# Tuning an antibody Fv against an XRE family regulator

The starting design was an antibody Fv modelled against an XRE family transcriptional regulator from Sphingomonadales.

Starting design: VH: EVQLQESGAELMKPGASVKISCKATGYTLIDYAMEWIKQRPGHSLEWIGEIILLLNKIYYNEKVKGKVTFTADASSNTAYMQLSSLTSEDSAVYYCARANQGIAYWGQGTTLTVSS VL: DIELTQSPATLSVTPGDSVSLSCRASQSISYYLHWYQQKSHESPRLLIKYTSQLASGIPSRFSGSGSGTDFTLSINSVETEDFGVYFCQQKESRPITFGGGTKLDIK

Target: MDICKHFGANVRRIRRAKDMSQEELAHRADIHRTYLSALERSGGRNPTIRVVDRLARALEVTPGQLLDYSHQGTSVR

A model of the two together, with the target as the first chain:
């Protein structure tokens, strides 16, 4: 699986679980909403490590959790 | 259709413990945070905390630290809140709720009465 | 904790009147404020999300405005079904907090 596609899927899944709109997450992460939308879509974008860090901080997770393949539909308990 | 069905009303003695259930239908409990909210008669809504199963995270309001325990059973799609060492201050309606850009889905409420 | 102060505590009106309900935050909450309606013996109902966005199924006579610390819920031409208690809620930071409520009564 492409890492950018996987990253976008993780961002979307965690954002929704935490009750955030794309607008709220983009605002808290200080990125443009249209850029966040592109990151989350199938095909994705290749973000900088600094963007990954800003999104992780806004979602209150680690950068590793946003890049971790173990979130590919595996259950969490 | 998203629905949250809570366990029924409880009448308890001081010092006891109670476990309130919240069965979710229409969605998978893992995918969304579950909020727990208290409302005493004549008072506003008070956030107790939330459980985020996707992230294995639980957040409690500091005001209820040591009083409340959240658990969940993914196989039955049911969340639980346990209240311990009950006092009359715990008499209230308790809601489970799921946010979707605001708290859009609420259980029907569980009335807890603690009487001496 | 972020405190939300709602005013007035009670507002008595005649159907057809237009009203405004105030919610003031103890510190900036940006636009992360939601409004709820609660009728007697019912669960709260989400009305307005993110300050000004109507929730699903909410009539257009409801609107929200504000930012930072000062927020307003407006009801244009109150209907009999609108009587009840209105709460604001912030989600800027934990703990999530609610205002004390404004009771909208029939005059």
């Amino acid at each position: 699986m492409d890492i950018c596609k996987h990253f976008g899927a993780n961002v979307r899944r965690i954002r929704r679980a935490k009750d955030m709109s794309q607008e709220e997450l983009a605002h808290r992460a200080d990125i443009h909403r249209t850029y966040l939308s592109a990151l989350e879509r199938s095909g994705g974008r290749n973000p900088t490590i600094r963007v990954v860090d800003r999104l992780a901080r806004a979602l209150e997770v680690t950068p590793g959790q946003l890049l971790d393949y173990s979130h590919q539909g595996t259950s969490v308990r | 259709e998203v629905q949250l069905q809570e366990s029924g009303a409880e009448l308890m003695k001081p010092g006891a413990s109670v476990k309130i259930s919240c069965k979710a239908t229409g969605y998978t409990l893992i995918d969304y945070a579950m909020e727990w909210i208290k409302q005493r008669p004549g008072h506003s809504l008070e956030w107790i905390g939330e459980i985020i199963l996707l992230l294995n995270k639980i957040y409690y309001n500091e005001k209820v630290k040591g009083k409340v325990t959240f658990t969940a059973d993914a196989s039955s799609n049911t969340a639980y809140m346990q209240l311990s060492s009950l006092t009359s201050e715990d008499s209230a309606v308790y809601y489970c709720a799921r946010a979707n850009q605001g708290i859009a889905y609420w259980g029907q409420g569980t009335t807890l009465t603690v009487s001496s | 904790d972020i405190e939300l102060t709602q005013s007035p505590a009670t507002l008595s009106v005649t159907p057809g009147d237009s009203v405004s309900l105030s919610c003031r935050a103890s510190q900036s909450i940006s636009y992360y404020l939601h409004w709820y309606q609660q009728k007697s013996h019912e669960s709260p109902r989400l009305l307005i999300k993110y300050t000004s966005q109507l929730a699903s199924g909410i009539p257009s006579r409801f609107s929200g405005s504000g930012s930072g610390t000062d927020f307003t819920l407006s009801i244009n031409s109150v209907e009999t079904e609108d009587f009840g208690v209105y709460f604001c809620q912030q989600k800027e930071s934990r703990p999530i907090t609610f205002g004390g409520g404004t009771k909208l009564d029939i005059k």

Nothing here was measured: the structures were computed, and each effect on binding reflects how a structure prediction model judged the interface. Numbering is sequential along each chain. Binder residues carry a VH or VL prefix, and those without one belong to the target.

The Fv sat across two helices and the loop joining them, from R13 to R28. On the first helix, VH L54 and VH L55 covered a patch around I14, VH D31 formed a salt bridge with R13, and VH A33 made a main-chain hydrogen bond with A17. In the loop, D19 was held by the backbone of CDR-H3 and by VL K91. VL Y31, VL Y32 and VL Y50 lay along the second helix around E24 and H27. Off to one side, VH K57 and VL R94 reached E60.

## Round 1: VL Y31F

VL Y31, in CDR-L1, rested against H27. With its hydroxyl removed, predicted affinity rose, and the variant became the running best. The phenylalanine kept H27 and also packed against E23 and E24, while VH Y32 gained packing with R16. Without a polar tip to accommodate, the ring probably settled more snugly onto the helix.

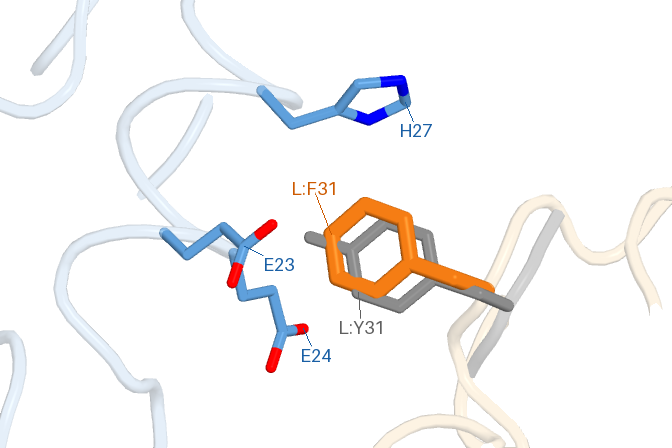
VL Y31F beside E23, E24 and H27, with the old side chain in gray, the new one in orange and target residues in blue. Throughout, dashed lines are the polar contacts of just the one model drawn; only those that persist from model to model count as bonds in the text.

## Round 2: VH K57R

VH K57, in CDR-H2, donated a hydrogen bond to the backbone of E60. Arginine here ranked about the same and was not kept. It made the same bond but brought its charge near K18, so it apparently offered no net advantage over lysine.

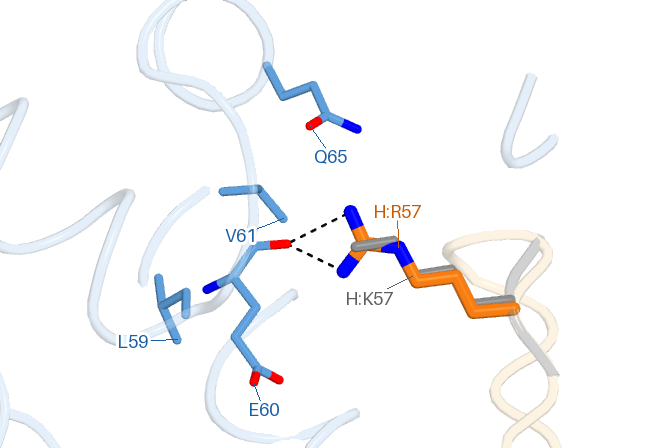
VH K57R with target residues L59, E60, V61 and Q65.

## Round 3: VH K57D and VL S30M

The lysine bonded to E60 became aspartate, and VL S30, which grazed H27, became methionine. The pair ranked worse than the running best. Methionine packed against H27 and VH I52 against K18, but the aspartate only brushed K18, and the E60 bond was gone. A carboxylate cannot donate to a backbone carbonyl, which may explain the loss, although neither mutation was tested alone.

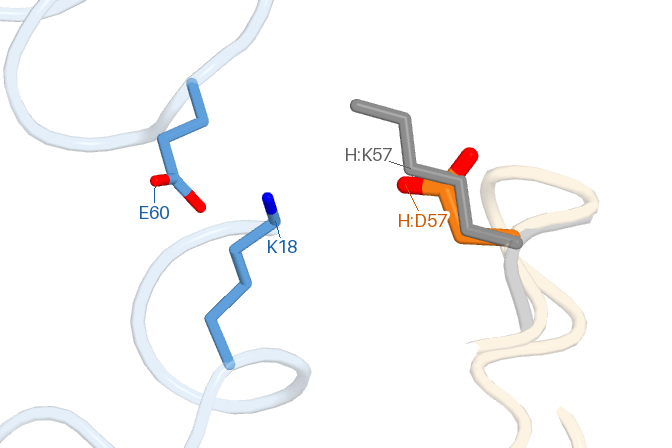
VH K57D with target residues K18 and E60.

## Round 4: VH L55Y and VH A99G

VH L55 nestled among I14, K18 and V61, and VH A99, in CDR-H3, lay against D19. Predicted affinity fell sharply when both were replaced. The model could no longer place the Fv reliably, leaving no new contacts to interpret. Tyrosine may have been too bulky for the leucine's niche, though the glycine could have contributed.

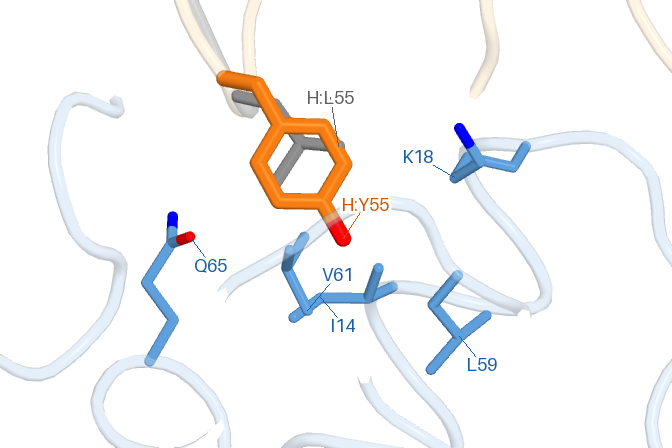
VH L55Y, overlaid on the earlier design's pose, with I14, K18 and V61.

## Round 5: VH L54I and VL F31Y

VH L54 spanned R13, I14 and A17, while VL F31 covered E23, E24 and H27. With isoleucine at the first site and tyrosine back at the second, the design ranked worse. Isoleucine retained only R13, perhaps because its branch lies closer to the backbone. Tyrosine gained a hydrogen bond to the E23 backbone but lost packing with E24. Either loss could have mattered.

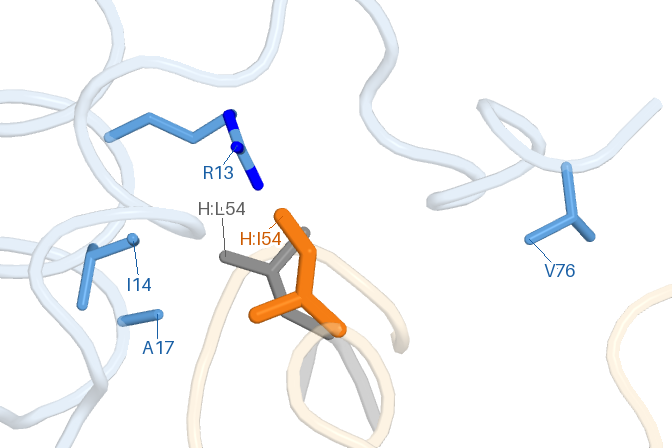
VH L54I with target residues R13, I14, A17 and V76.

## Round 6: VH K57M and VL E92Q

These mutations neutralized VH K57, bonded to the E60 backbone, and VL E92, whose own backbone bonded to R28. Predicted affinity fell. Glutamine preserved the R28 bond, but methionine merely skimmed K18, E60 and V61. The salt bridge from VL K91 to D19 also went, as did VL F31's packing with E24. The result again suggested a need for a donor at VH 57, without isolating it.

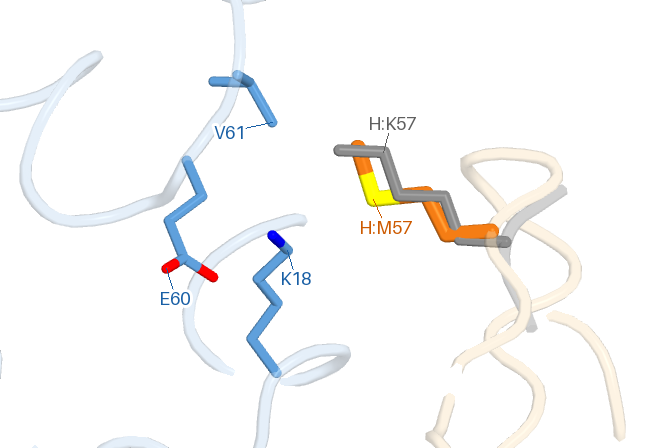
VH K57M with target residues K18, E60 and V61.

## Round 7: VH L54F and VL Y50R

VH L54 lay on the first helix, and VL Y50, in CDR-L2, both packed and hydrogen-bonded with S21 and E24. The double mutant ranked far worse, and its docking was too uncertain to read. Phenylalanine might have crowded the helix, and arginine, despite its charge complementing E24, might have been a poor substitute for the tyrosine's flat ring.

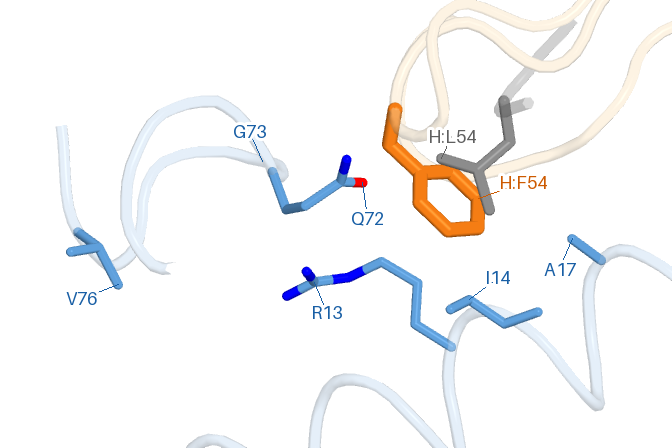
VH L54F with target residues including R13, I14 and A17.

## Round 8: VH Y59W and VL S30A

Both positions were peripheral, with VH Y59 just reaching E60 and VL S30 just reaching H27. Predicted affinity was essentially unchanged, so the running best stood. Tryptophan found no consistent partner, and alanine touched H27 as lightly as serine had. Neither side chain seemed to bear much load in this design.

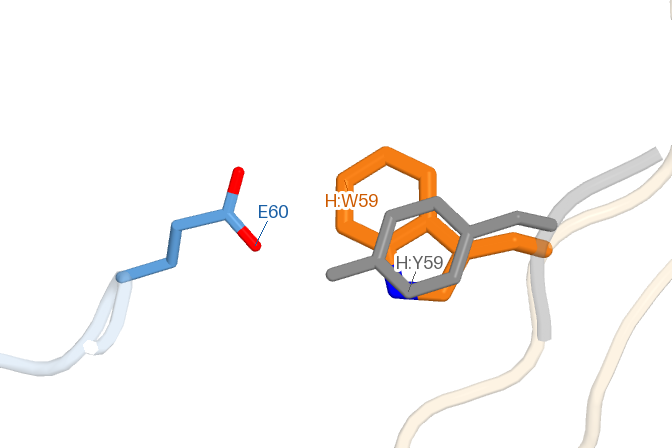
VH Y59W with target residue E60.

## Round 9: VH L54W and VL K91Y

Large aromatics replaced VH L54, on R13, I14 and A17, and VL K91, which reached from CDR-L3 to form salt bridges with D19 and E24. A steep fall in predicted affinity followed, and no dependable binding mode emerged. Removing the positive charge between two carboxylates was one plausible cause, and forcing an indole against the first helix was another.

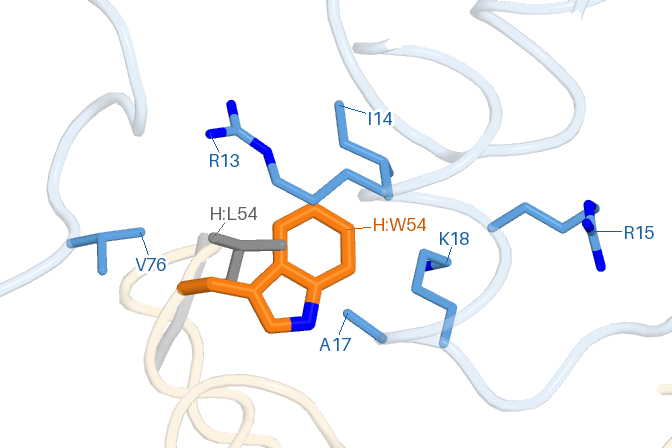
VH L54W, overlaid on the earlier design's pose, with R13, I14, A17 and K18.

## Round 10: VH K57R and VH Q101E

Arginine again replaced the lysine at the E60 backbone, now alongside glutamate for VH Q101, which packed against S21 and bonded to D19 through its main chain. This combination ranked better and became the running best. Both residues kept their predecessors' contacts, with the arginine again near K18. Since VH K57R alone had made no difference, the gain appeared to need the glutamate, by itself or together with arginine. The contacts did not explain it, though an added negative charge might suit the basic first helix.

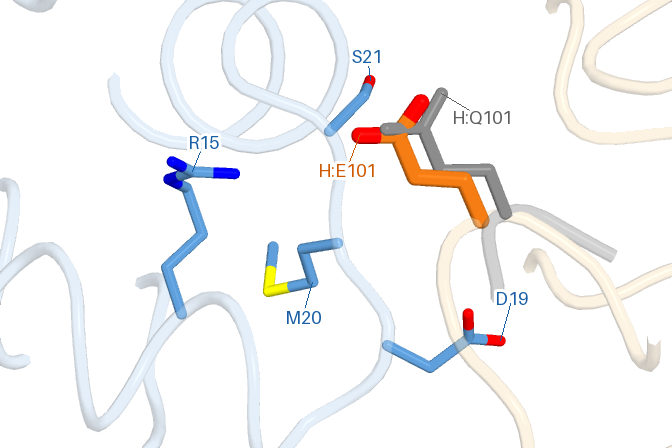
VH Q101E with target residues R15, D19, M20 and S21.

## Round 11: VL I29V and VL Y32I

VL I29 had no lasting contact with the target, whereas VL Y32 packed against E24 and R28 and hydrogen-bonded to H27. The variant ranked about level with the running best and was set aside. Valine stayed out of the interface, isoleucine kept only E24, and VL S30 picked up a hydrogen bond to H27. That bond may have offset what was lost with the tyrosine.

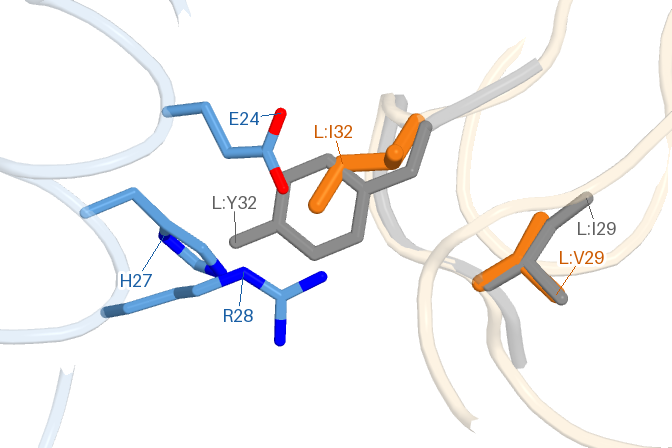
VL Y32I and VL I29V with target residues E24, H27 and R28.

## Round 12: VH R57K and VL F31Y

VH R57, bonded to the E60 backbone, and VL F31, then resting on E23 and H27, both reverted to their starting residues. Predicted affinity fell. Lysine maintained the E60 bond, but tyrosine packed against H27 alone. This agreed with the preference for phenylalanine in round 1, although losing the arginine may also have cost something.

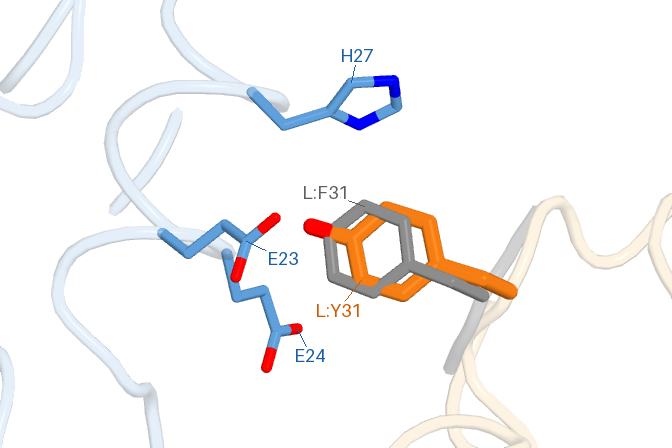
VL F31Y with target residues E23, E24 and H27.

## Round 13: VH A99K and VL K91D

VH A99 sat against D19, and VL K91 contacted D19 while pairing with E24. Putting lysine at the first position and aspartate at the second made the design rank far worse, with no trustworthy placement of the Fv. Aspartate would be expected to repel D19 and E24, and a lysine may not have fitted in the alanine's space.

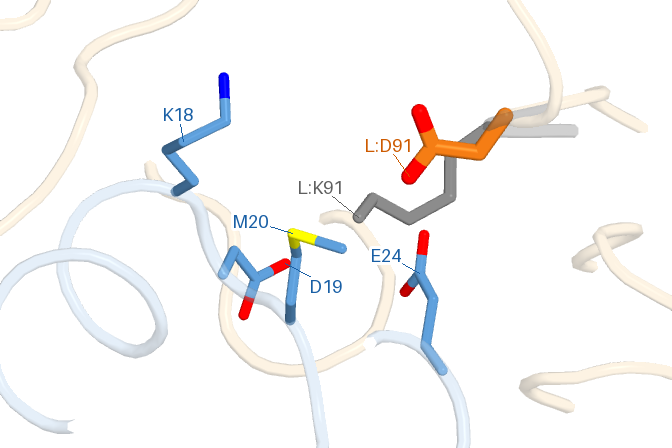
VL K91D with target residues K18, D19, M20 and E24.

## Round 14: VL Y32G

This single mutation removed the side chain that touched E24, H27 and R28. The design ranked worse. Glycine made no stable contact, and although VH I52 gained packing with A17, VL Y50 lost its hydrogen bonds to S21 and E24, and VH G102 lost its bond to D19. Given that isoleucine had been tolerated, bulk at VL 32 probably helped to seat the surrounding interface.

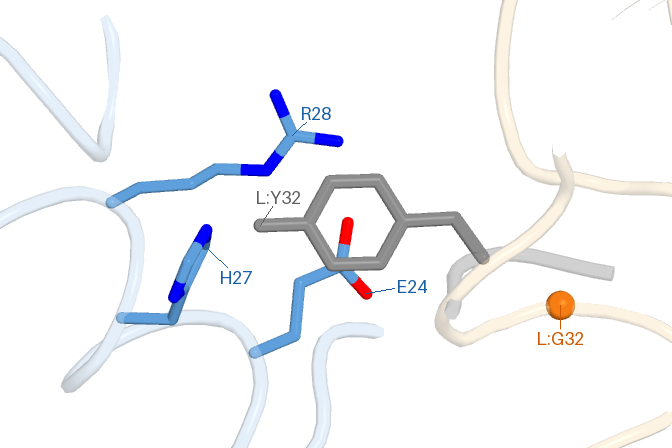
VL Y32G with target residues E24, H27 and R28.

## Round 15: VH A99G and VL Y32F

VH A99 gave up the methyl group beside D19, and VL Y32, packed against E24 and R28 and bonded to H27, gave up its hydroxyl. Predicted affinity rose, and both mutations entered the running best. Glycine only grazed D19, while phenylalanine packed across E24, H27 and R28. VL S30 now packed and hydrogen-bonded with H27, and VL K91 added packing with E24. The trimming may have let VL sit closer to the second helix, but the credit could not be divided between the mutations.

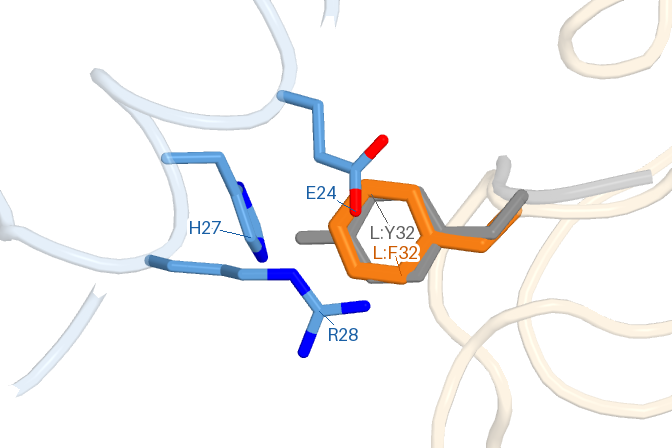
VL Y32F with target residues E24, H27 and R28.

## Round 16: VH R57K and VL K91R

VH R57 bonded to the E60 backbone, while VL K91 bonded to the backbones of K18 and D19 and formed a salt bridge with E24. Exchanging arginine and lysine at these sites gave a design that ranked worse. VH K57 held on to E60, but VL R91 kept only the main-chain bond to R28. Elsewhere, VL S30 lost its packing with H27 and VH N56 met T74. Charge alone seemed insufficient at VL 91, where lysine's compact tip probably fitted better, though the VH mutation may have shared in the loss.

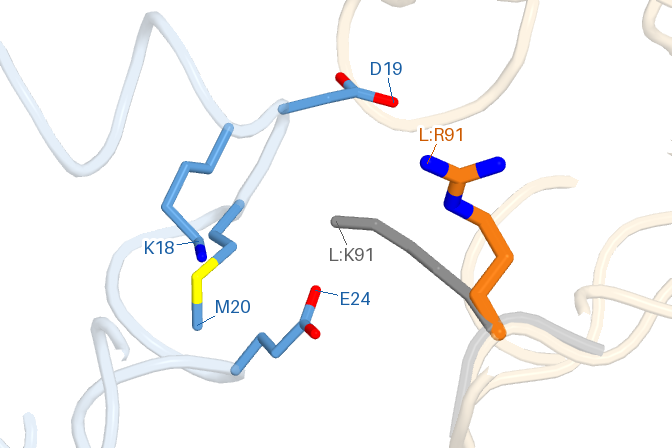
VL K91R with target residues K18, D19, M20 and E24.

## Round 17: VH L54Q and VL Y50T

Glutamine replaced the leucine on R13, I14 and A17, and threonine replaced the tyrosine on S21 and E24. Predicted affinity fell a long way, and the model settled on no convincing complex. An amide would probably suit the nonpolar patch poorly, and threonine was likely too short to reach the tyrosine's partners.

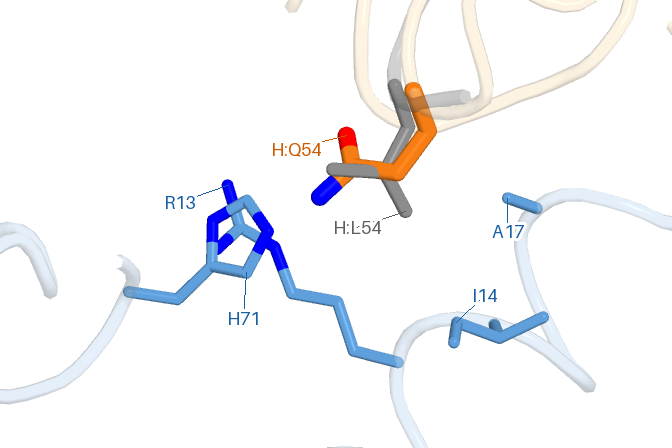
VH L54Q, overlaid on the earlier design's pose, with R13, I14, A17 and H71.

## Round 18: VH D31V

In the running best, VH D31 of CDR-H1 made only glancing contact with R13, R16 and A17. With valine there, the design ranked far worse. The new side chain just brushed A17, and so small a change in contacts did not account for the fall. The aspartate, which had paired with R13 at the start, may have supplied longer-range attraction to the nearby arginines.

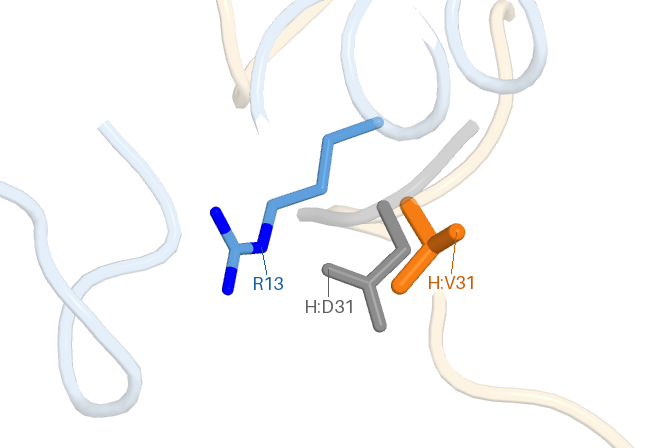
VH D31V with target residue R13.

## The final design and what the target favors

The best design overall came from round 15 and ranked far better than the start, with a confidently predicted interface. It carried VH K57R, VH A99G, VH Q101E, VL Y31F and VL Y32F.

Final design: VH: EVQLQESGAELMKPGASVKISCKATGYTLIDYAMEWIKQRPGHSLEWIGEIILLLNRIYYNEKVKGKVTFTADASSNTAYMQLSSLTSEDSAVYYCARGNEGIAYWGQGTTLTVSS VL: DIELTQSPATLSVTPGDSVSLSCRASQSISFFLHWYQQKSHESPRLLIKYTSQLASGIPSRFSGSGSGTDFTLSINSVETEDFGVYFCQQKESRPITFGGGTKLDIK

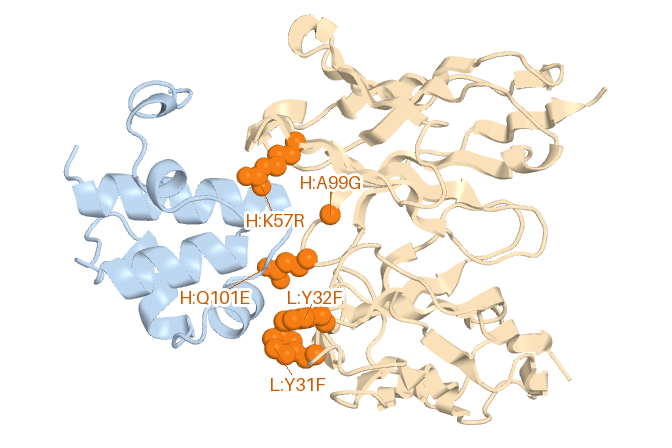
The whole final complex, with the target in pale blue, the binder in pale orange and side chains that differ from the start as orange spheres.

At the center of the site, the predictions favored holding D19 with the backbone of VH 100 to 102 and placing a lysine at VL 91, between that loop and E24. They favored glutamate at VH 101, at least alongside VH R57, and the better designs had a small residue at VH 99.

On the second helix, they favored phenylalanine at VL 31 and a substantial nonpolar side chain at VL 32, with tyrosine retained at VL 50. On the first, they favored aspartate at VH 31 near the arginines and leucines at VH 54 and VH 55 over I14. Beside E60, a long hydrogen-bond donor, lysine or arginine, suited VH 57.

The clearest things to avoid, each tested alone, were valine at VH 31 and glycine at VL 32. Every variant that replaced VH L54, VH L55, VL Y50 or VL K91 also lowered predicted affinity. Those mutations always had a partner, so their individual costs remained uncertain, but the predictions favored leaving all four residues in place.